# Mutating an antibody Fv against a Rhizophagus HMG box protein

This site on an HMG box domain-containing protein from Rhizophagus posed a mixed chemical problem. A loop of proline, leucine, phenylalanine and asparagine lay among helices carrying both acidic and basic side chains. A binder had to cover the greasy parts while leaving nearby charges with water or a suitable partner.

Target sequence: MSKGVIPVENLAVTLINKLNRRNIFPPLFNNPESFVPPIDSKKKPFNSFLICRRNVYKESNRKGNHNMRVICKAASILWNNATLEEKNVYKEIADRVYEIYLLRSGTFNFKLNIPFPKEPPPRPPSATNHKKDLNRSKIYFLLN

Starting Fv: VH: QVQLVQSGAELKKPGASVKLSCKASGYTFSRYSISWVKQATGQGLEWIGEIILLYGTIYYNEKFKGRATLTADKSTSTAYMELRSLRSEDSAVYFCARHDYFLGSSIWGTGTTVTVSS VL: DIQMTQSPSSLSASVGDRVTITCKASDHVGDLVAWYQQKPGQAPRLLISGISYRQTGVPSRFSGSGTGKDYTLTISSLQPEDFATYYCQQLDGNAGTFGGGTKVEIK

Modelled complex:
């Protein structure tokens, strides 16, 4: 029994109550290119949760909290309690990040010159096991 | 091709209400937010509020809370802003703007002039 | 309520000049900052979002930067079409506050 130590979960809930949720759901100014690692860095691109966590980190910093253990736990709680629609916004960003990542990996020494669409790609079905994005190469070709 | 077409000029008396429209075309209306911005003659820009159509949530500038009402009709792709209990200081151009929440781009309507005079 | 204090309120400049416009936020807004251009009788045009992300079709002579609570829009070589009023905006949650504007006039 850990008396006198505030559990990180309790600190995270306190942090969440100080955050402006509007700045996280939906996010603002999440340029997908900013989540793609540099060529040859061996880092993987951000997934939907990690993009969300970056937004929780920025909002936490705006509210004066820089404790990464507390921020990471707060992001986990926020993500786990987020609605499907709120998660789907981040999944759309992550899908676009992954598309840019693949284009850069497959076009070594080639500048990215594909126009991005003004609206997000169609969302996949809520069931994550369905591969209904049949023509990803068409999507890249049709970006405008 | 992406457009926000705003309703025509309005002349109102103090104490009346006005309901401005903002019709969207060229994109999927329900996937973006619509914000409303006031600009009085010779003045800067003042944010009124935002409707996030994807979630159905609405945020207001505290100065307008209680007098302004943001709504939308997804079947006609039209956003509305109603301002009640009009005063002379409400005379302004009112803009609607669409925001792309992850790319940061925005598209603006041409504005609706509201004149409040006795 | 977070205020954006924009300066100068106006400036006169010649074609080719380097122009710098600043905004100071009254509290930490991080990268929730955007810059707009507005010409008389027109709606604002978004130039830069997220401190430094230039919008499609905005010339590379426009750049944004920020450190702490201080944000800067720079036009590296002023062109005739750049004479306009410029606004910063903070976009923290429930209130998007604009700066007071900077009118850039021909000298």
């Amino acid at each position: 029994m850990s008396k006198g130590v505030i559990p990180v979960e309790n600190l995270a809930v306190t942090l969440i109550n100080k955050l402006n949720r509007r700045n996280i759901f939906p996010p603002l100014f999440n340029n997908p290119e900013s989540f793609v690692p540099p060529i040859d860095s061996k880092k993987k691109p951000f997934n939907s949760f990690l993009i969300c966590r970056r937004n929780v980190y920025k909002e936490s910093n705006r509210k004066g909290n820089h404790n990464m253990r507390v921020i990471c736990k707060a992001a986990s709680i926020l993500w786990n309690n987020a609605t499907l629609e709120e998660k789907n916004v981040y999944k759309e960003i992550a899908d676009r990040v992954y598309e840019i990542y693949l284009l850069r990996s497959g076009t070594f020494n080639f500048k990215l010159n594909i126009p991005f669409p003004k609206e997000p790609p169609p969302r996949p079905p809520s069931a994550t096991n369905h591969k209904k994005d049949l023509n990803r190469s068409k999507i890249y070709f049709l970006l405008n | 091709q992406v457009q926000l077409v705003q309703s025509g000029a309005e002349l109102k008396k103090p104490g009346a209400s006005v309901k401005l429209s903002c019709k969207a075309s060229g994109y999927t209306f329900s996937r973006y937010s619509i914000s409303w911005v006031k600009q009085a003659t010779g003045q800067g820009l003042e944010w009124i509020g935002e409707i996030i159509l994807l979630y159905g949530t609405i945020y207001y500038n505290e100065k307008f809370k209680g007098r302004a009402t943001l709504t939308a009709d997804k079947s006609t792709s039209t956003a509305y802003m109603e301002l009640r209990s009009l005063r002379s200081e409400d005379s302004a151009v009112y803009f609607c703007a669409r925001h792309d929440y992850f790319l940061g781009s925005s598209i603006w309507g041409t504005g609706t002039t509201v004149t409040v005079s006795s | 309520d977070i205020q954006m204090t924009q300066s100068p309120s106006s400036l006169s400049a010649s074609v080719g000049d380097r122009v710098t416009i600043t905004c100071k936020a009254s509290d930490h807004v991080g990268d929730l900052v955007a810059w707009y251009q507005q010409k008389p009788g027109q709606a604002p045009r978004l130039l830069i979002s997220g401190i430094s992300y230039r919008q499609t079709g905005v010339p590379s002579r426009f750049s944004g930067s920020g450190t702490g609570k201080d944000y800067t829009l720079t036009i590296s070589s002023l062109q005739p079409e750049d004479f306009a009023t410029y606004y910063c905006q903070q976009l923290d949650g429930n209130a998007g506050t604009f700066g007071g504007g900077t009118k850039v006039e021909i000298k």

All structures and binding outcomes here are computational estimates, and none was measured. Numbering is sequential along each chain. Binder residues carry VH or VL, and the rest belong to the target. Each mutant was built from, and compared with, the incumbent, meaning the best design so far.

## VH Y55K + VL V29E

This pair was predicted to be strongly deleterious. VH Tyr55 had lain against Phe25, Pro26, Glu85 and Glu86. Lysine gave up that packing and put a positive charge near Arg21. VL Glu29, like the valine before it, only grazed Arg62. The lost aromatic surface was the likelier cause, though neither mutation was tested alone.

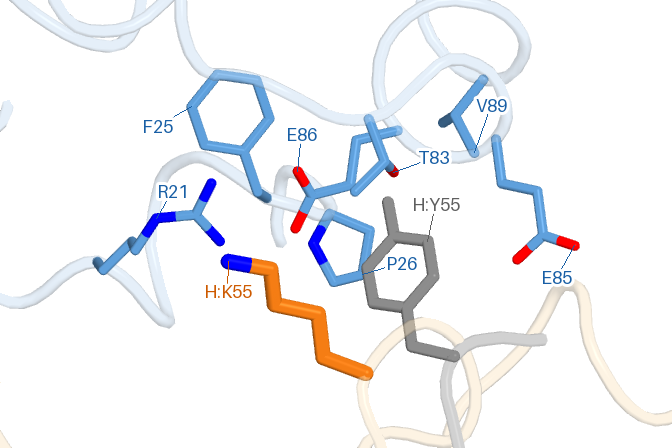
VH Y55K near Arg21, Phe25, Pro26, Glu85 and Glu86, with the old side chain gray, the new one orange and target residues blue. The close-ups each come from a single predicted structure, whose polar contacts are dashed; only those that persist from model to model count as bonds in the text.

## VL V29L

The computed effect was favorable, and this mutant became the incumbent. Leucine made no more than valine's marginal contact with Arg62. The pose shifted, breaking salt bridges from VH Glu50 to Arg22 and from VL Asp92 to Lys63. These contacts did not explain the gain.

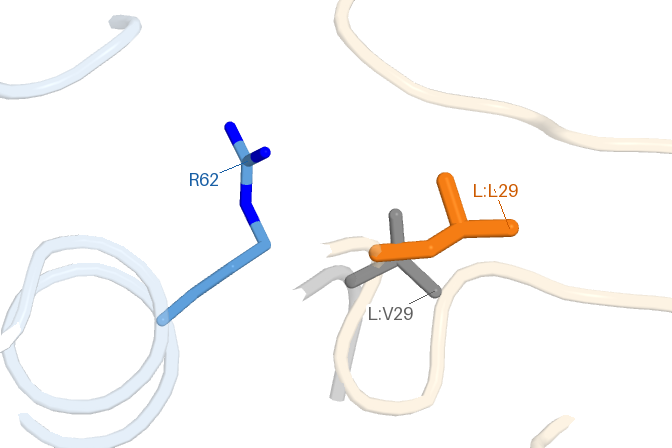
VL V29L beside Arg62.

## VH T28V + VH R31N

Together these were computed to be unfavorable. VH position 28 had no steady target contact either way. VH Arg31 had formed a salt bridge with Glu92, which the shorter, neutral asparagine scarcely reached. VH Tyr101 also lost its hydrogen bond to Glu92, so leaving that carboxylate without its partners plausibly contributed.

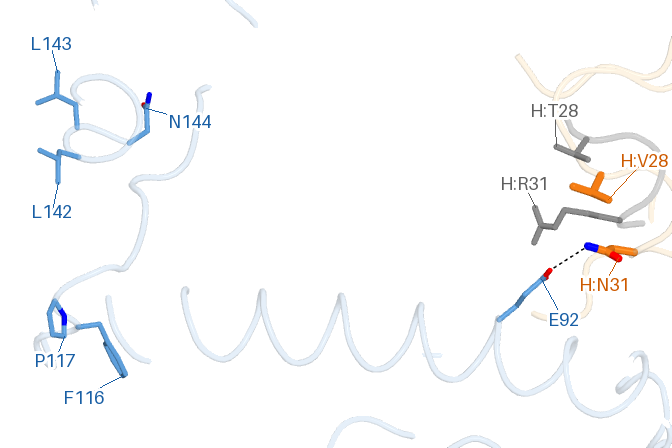
VH T28V and VH R31N with target residues including Glu92, Phe116 and Leu142.

## VL H28Y + VL L29Y

The double tyrosine mutant was predicted to be deleterious. VL His28 had made a backbone hydrogen bond to Arg62, whereas tyrosine simply rested against that residue. VL Tyr29 remained at the fringe. The added bulk may have displaced CDR-L1, but the blame could not be divided.

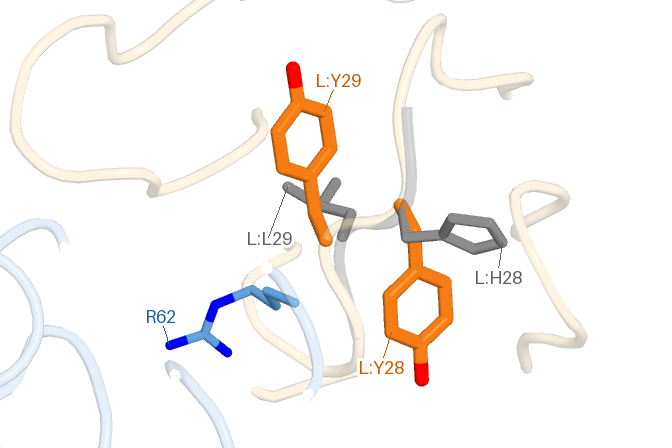
VL H28Y and VL L29Y near Arg62, with the old binder superposed on the new pose.

## VL N94D

This small chemical change was computed to be strongly unfavorable. VL Asn94 had hydrogen-bonded to the backbone of Arg22, while aspartate only brushed Asn20 and Arg22 in a shifted pose. An amide can donate a hydrogen bond and a carboxylate cannot, which probably mattered more than the attraction of a nearby arginine.

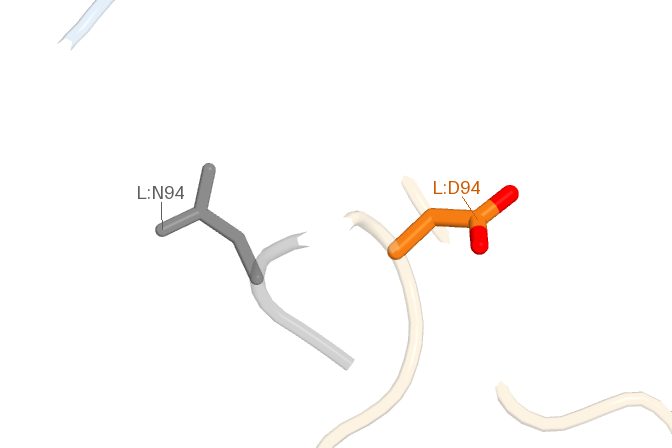
VL N94D, with the old binder superposed on the new pose and no target residue close enough to draw.

## VH Y27F + VL H28G

The prediction for this pair was strongly deleterious. Neither aromatic at VH position 27 engaged the target steadily. Glycine at VL position 28 lost the backbone hydrogen bond to Arg62, perhaps by loosening the loop, although an indirect effect of the VH mutation remained possible.

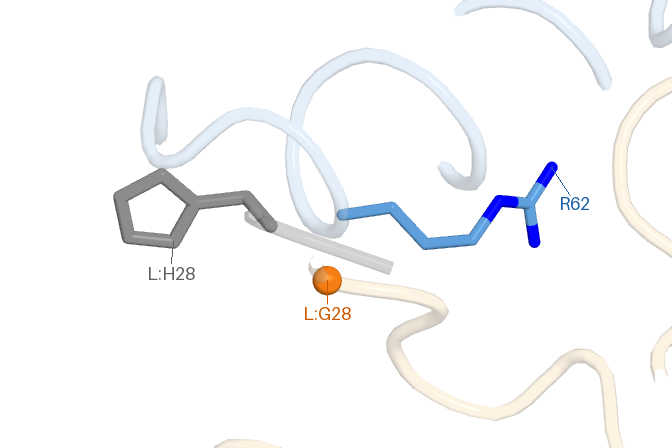
VL H28G near Arg62.

## VH R31I + VL H28D

This combination was computed to be unfavorable. VL Asp28 preserved the backbone hydrogen bond to Arg62, so that bond did not require histidine. VH Ile31 could not replace arginine's salt bridge to Glu92, and the VH Tyr101 hydrogen bond went too. The resemblance to the VH R31N mutant suggested that Glu92 needed a positive partner.

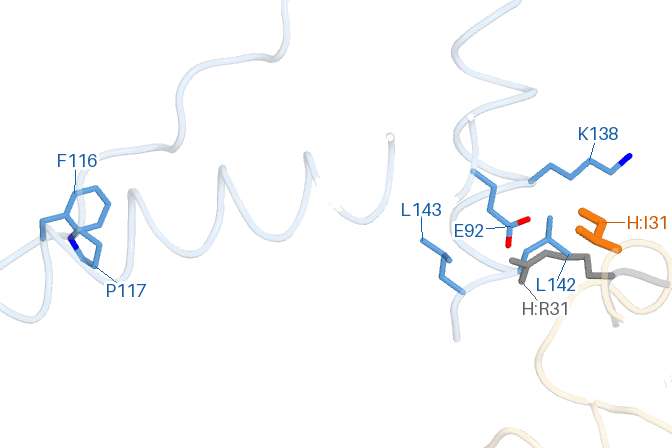
VH R31I with target residues including Glu92, Lys138 and Leu142.

## VH Y101M + VL L91W

These mutations were predicted to be highly deleterious. VH Tyr101 had contacted Pro26 and Val89 and hydrogen-bonded to Glu92. Methionine instead lay against Pro27, Val89 and Ile93, with backbone hydrogen bonds to Phe29 and Asn30. VL Trp91 added Leu28 to leucine's contact with Phe29. The new contacts evidently did not compensate, and either the lost tyrosine or the bulky indole could have been responsible.

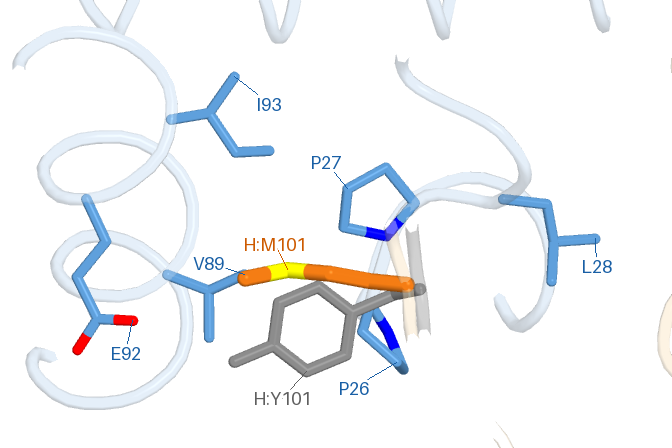
VH Y101M among Pro26, Pro27, Leu28, Val89, Glu92 and Ile93.

## VL G93K

Lysine here was computed to be very unfavorable. The backbone of VL Gly93 had hydrogen-bonded to Asn23. In the shifted pose that bond was gone and lysine lay against Arg22, suggesting that the loop had little tolerance for a long side chain.

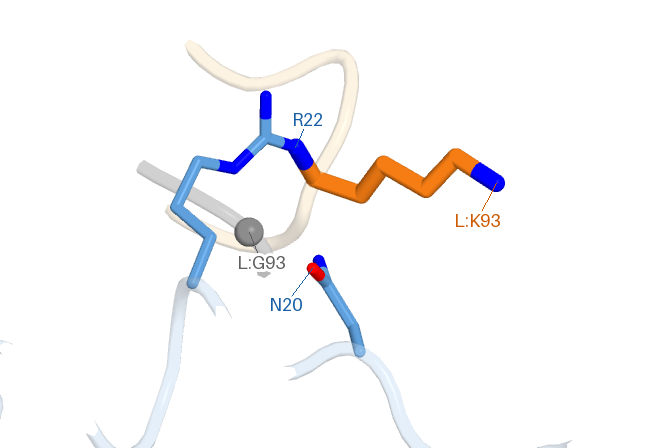
VL G93K near Asn20 and Arg22, with the old binder superposed on the new pose.

## VH H99R + VL L91F

This mutant was predicted to be beneficial and became the incumbent. VL Phe91 covered Leu28 as well as Phe29, a sensible match of ring to hydrophobic patch. VH Arg99 had no steady target contact, where histidine had skimmed Leu28. As the pose adjusted, VH Tyr59 gained a hydrogen bond to Arg22. Phenylalanine offered the more direct explanation, but its contribution was not isolated.

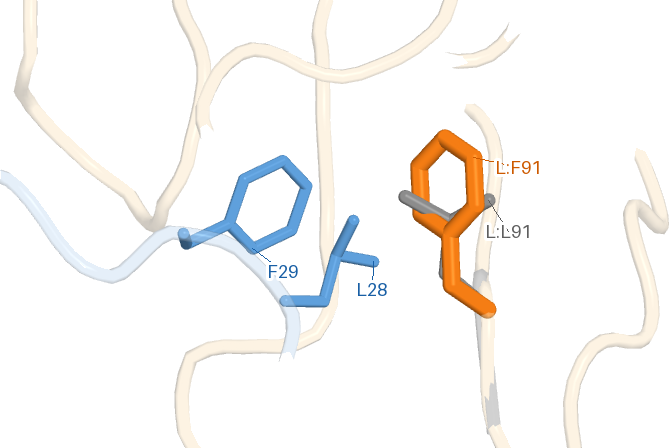
VL L91F beside Leu28 and Phe29, with the old binder superposed on the new pose.

## VL V33L + VL N94D

The computed result was unfavorable. VL position 33 stayed at the edge of Phe29 with either side chain. VL Asp94 again forfeited the hydrogen bond to the Arg22 backbone, and VH Tyr59 lost its bond to Arg22 too. This agreed with the earlier single mutant.

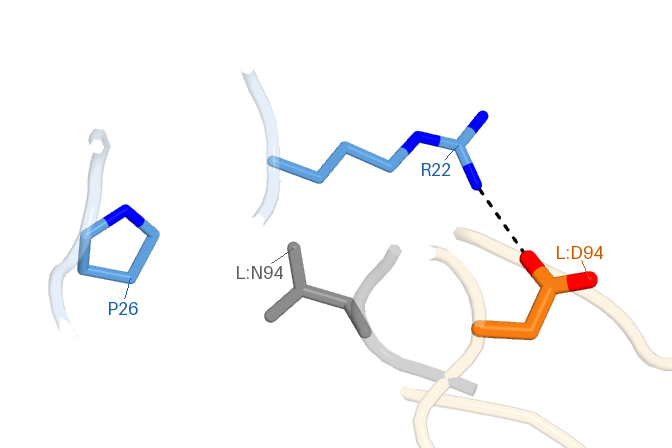
VL N94D near Arg22 and Pro26.

## VH L54V

Shortening this side chain was predicted to be neutral, so the incumbent stayed. Valine retained leucine's contact with Val89, and VH Tyr55 now reached Val89 as well. Either aliphatic side chain seemed sufficient.

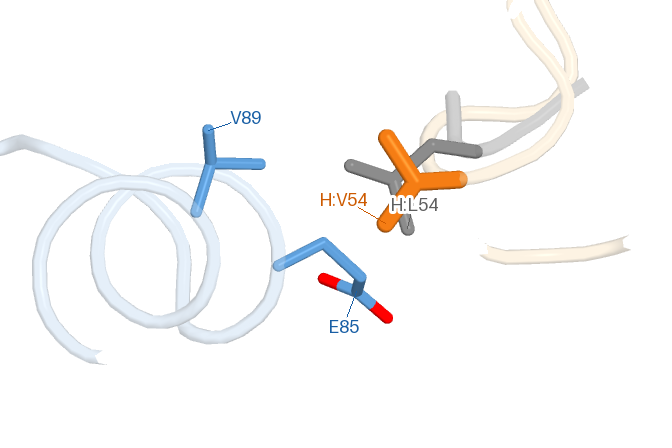
VH L54V beside Glu85 and Val89.

## VL G93E

Glutamate was predicted to be severely deleterious. The complex could not be modelled with confidence, leaving the fate of the Asn23 hydrogen bond unknown. Since both charges had fared badly here, limited room or a need for glycine's backbone flexibility was a likelier explanation than the sign of the charge.

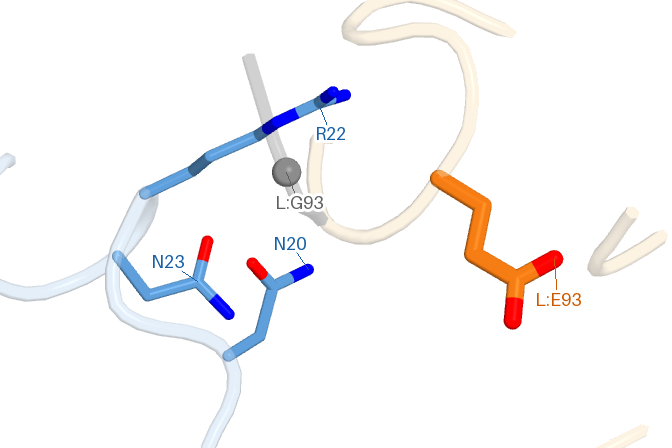
VL G93E near Asn20, Arg22 and Asn23, with the mutant superposed on the incumbent's pose.

## VH F102I + VL G96Y

The pair was computed to be unfavorable. VH Ile102 traded phenylalanine's contact with Asn30 for Glu92, Ile93 and Arg96. VL Tyr96 packed against and hydrogen-bonded to Arg22, where glycine had made no steady contact. However, the pose moved, and the VH Tyr59 bond to Arg22 and VL His28 bond to Arg62 disappeared. The new interactions apparently came at the expense of existing ones.

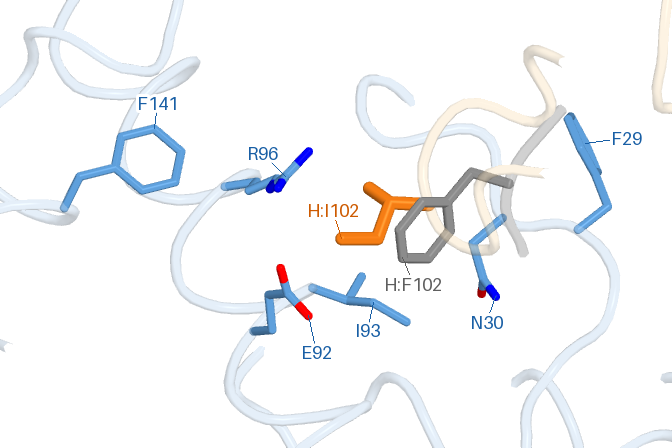
VH F102I with target residues including Asn30, Glu92, Ile93 and Arg96.

## VL L29Y

On its own, this mutation was predicted to be strongly deleterious. Leucine had only grazed Arg62, and the tyrosine mutant gave no reliable pose to inspect. With the earlier double tyrosine mutant, this hinted that the position shaped CDR-L1 and accommodated a large ring poorly.

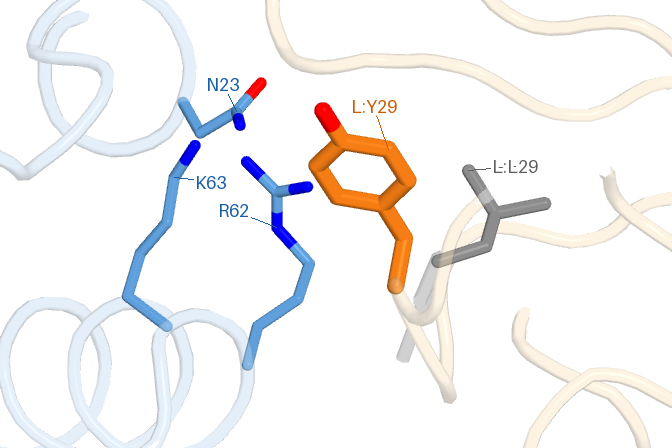
VL L29Y near Asn23, Arg62 and Lys63, with the mutant superposed on the incumbent's pose.

## The resulting Fv

The best design carried VH H99R + VL V29L + VL L91F. Its predicted binding was far more favorable than that of the starting Fv, and its interface was modelled confidently.

Final Fv: VH: QVQLVQSGAELKKPGASVKLSCKASGYTFSRYSISWVKQATGQGLEWIGEIILLYGTIYYNEKFKGRATLTADKSTSTAYMELRSLRSEDSAVYFCARRDYFLGSSIWGTGTTVTVSS VL: DIQMTQSPSSLSASVGDRVTITCKASDHLGDLVAWYQQKPGQAPRLLISGISYRQTGVPSRFSGSGTGKDYTLTISSLQPEDFATYYCQQFDGNAGTFGGGTKVEIK

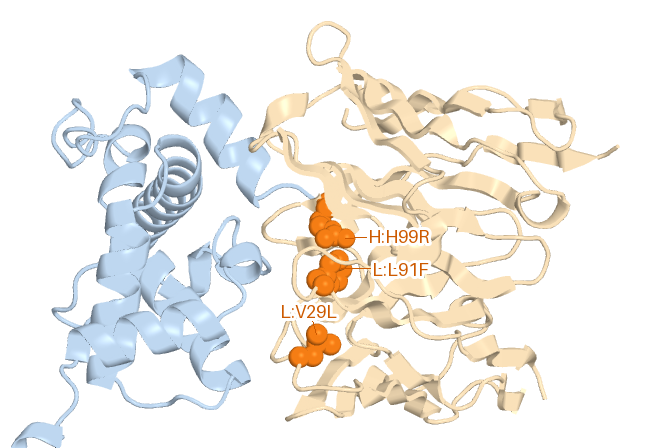
The final complex, with the target pale blue, the binder pale orange and side chains differing from the start as orange spheres.

## What this target wanted

The predictions favored aromatic cover for the hydrophobic loop, with VH Tyr55 on Phe25 and Pro26 and VL Phe91 on Leu28 and Phe29, though both were judged only in paired mutations. Leucine or valine at VH position 54 served for Val89, and leucine was preferred at VL position 29.

Around that core, the favored model paired VH Arg31 with Glu92, VL Asp31 with Lys58 and VL Asp92 with Arg62. Hydrogen bonds ran from VL Gly93 to Asn23, from VL Asn94 and VH Tyr59 to Arg22, from VL His28 to Arg62, and between the backbones of VH Tyr101 and Phe29.

The clearest things to avoid, by prediction, were replacing VL Gly93 with a long charged residue, turning VL Asn94 into aspartate and putting tyrosine at VL position 29. Mutants that removed VH Arg31 also fared worse, and extra contacts were no guarantee of a better predicted binder.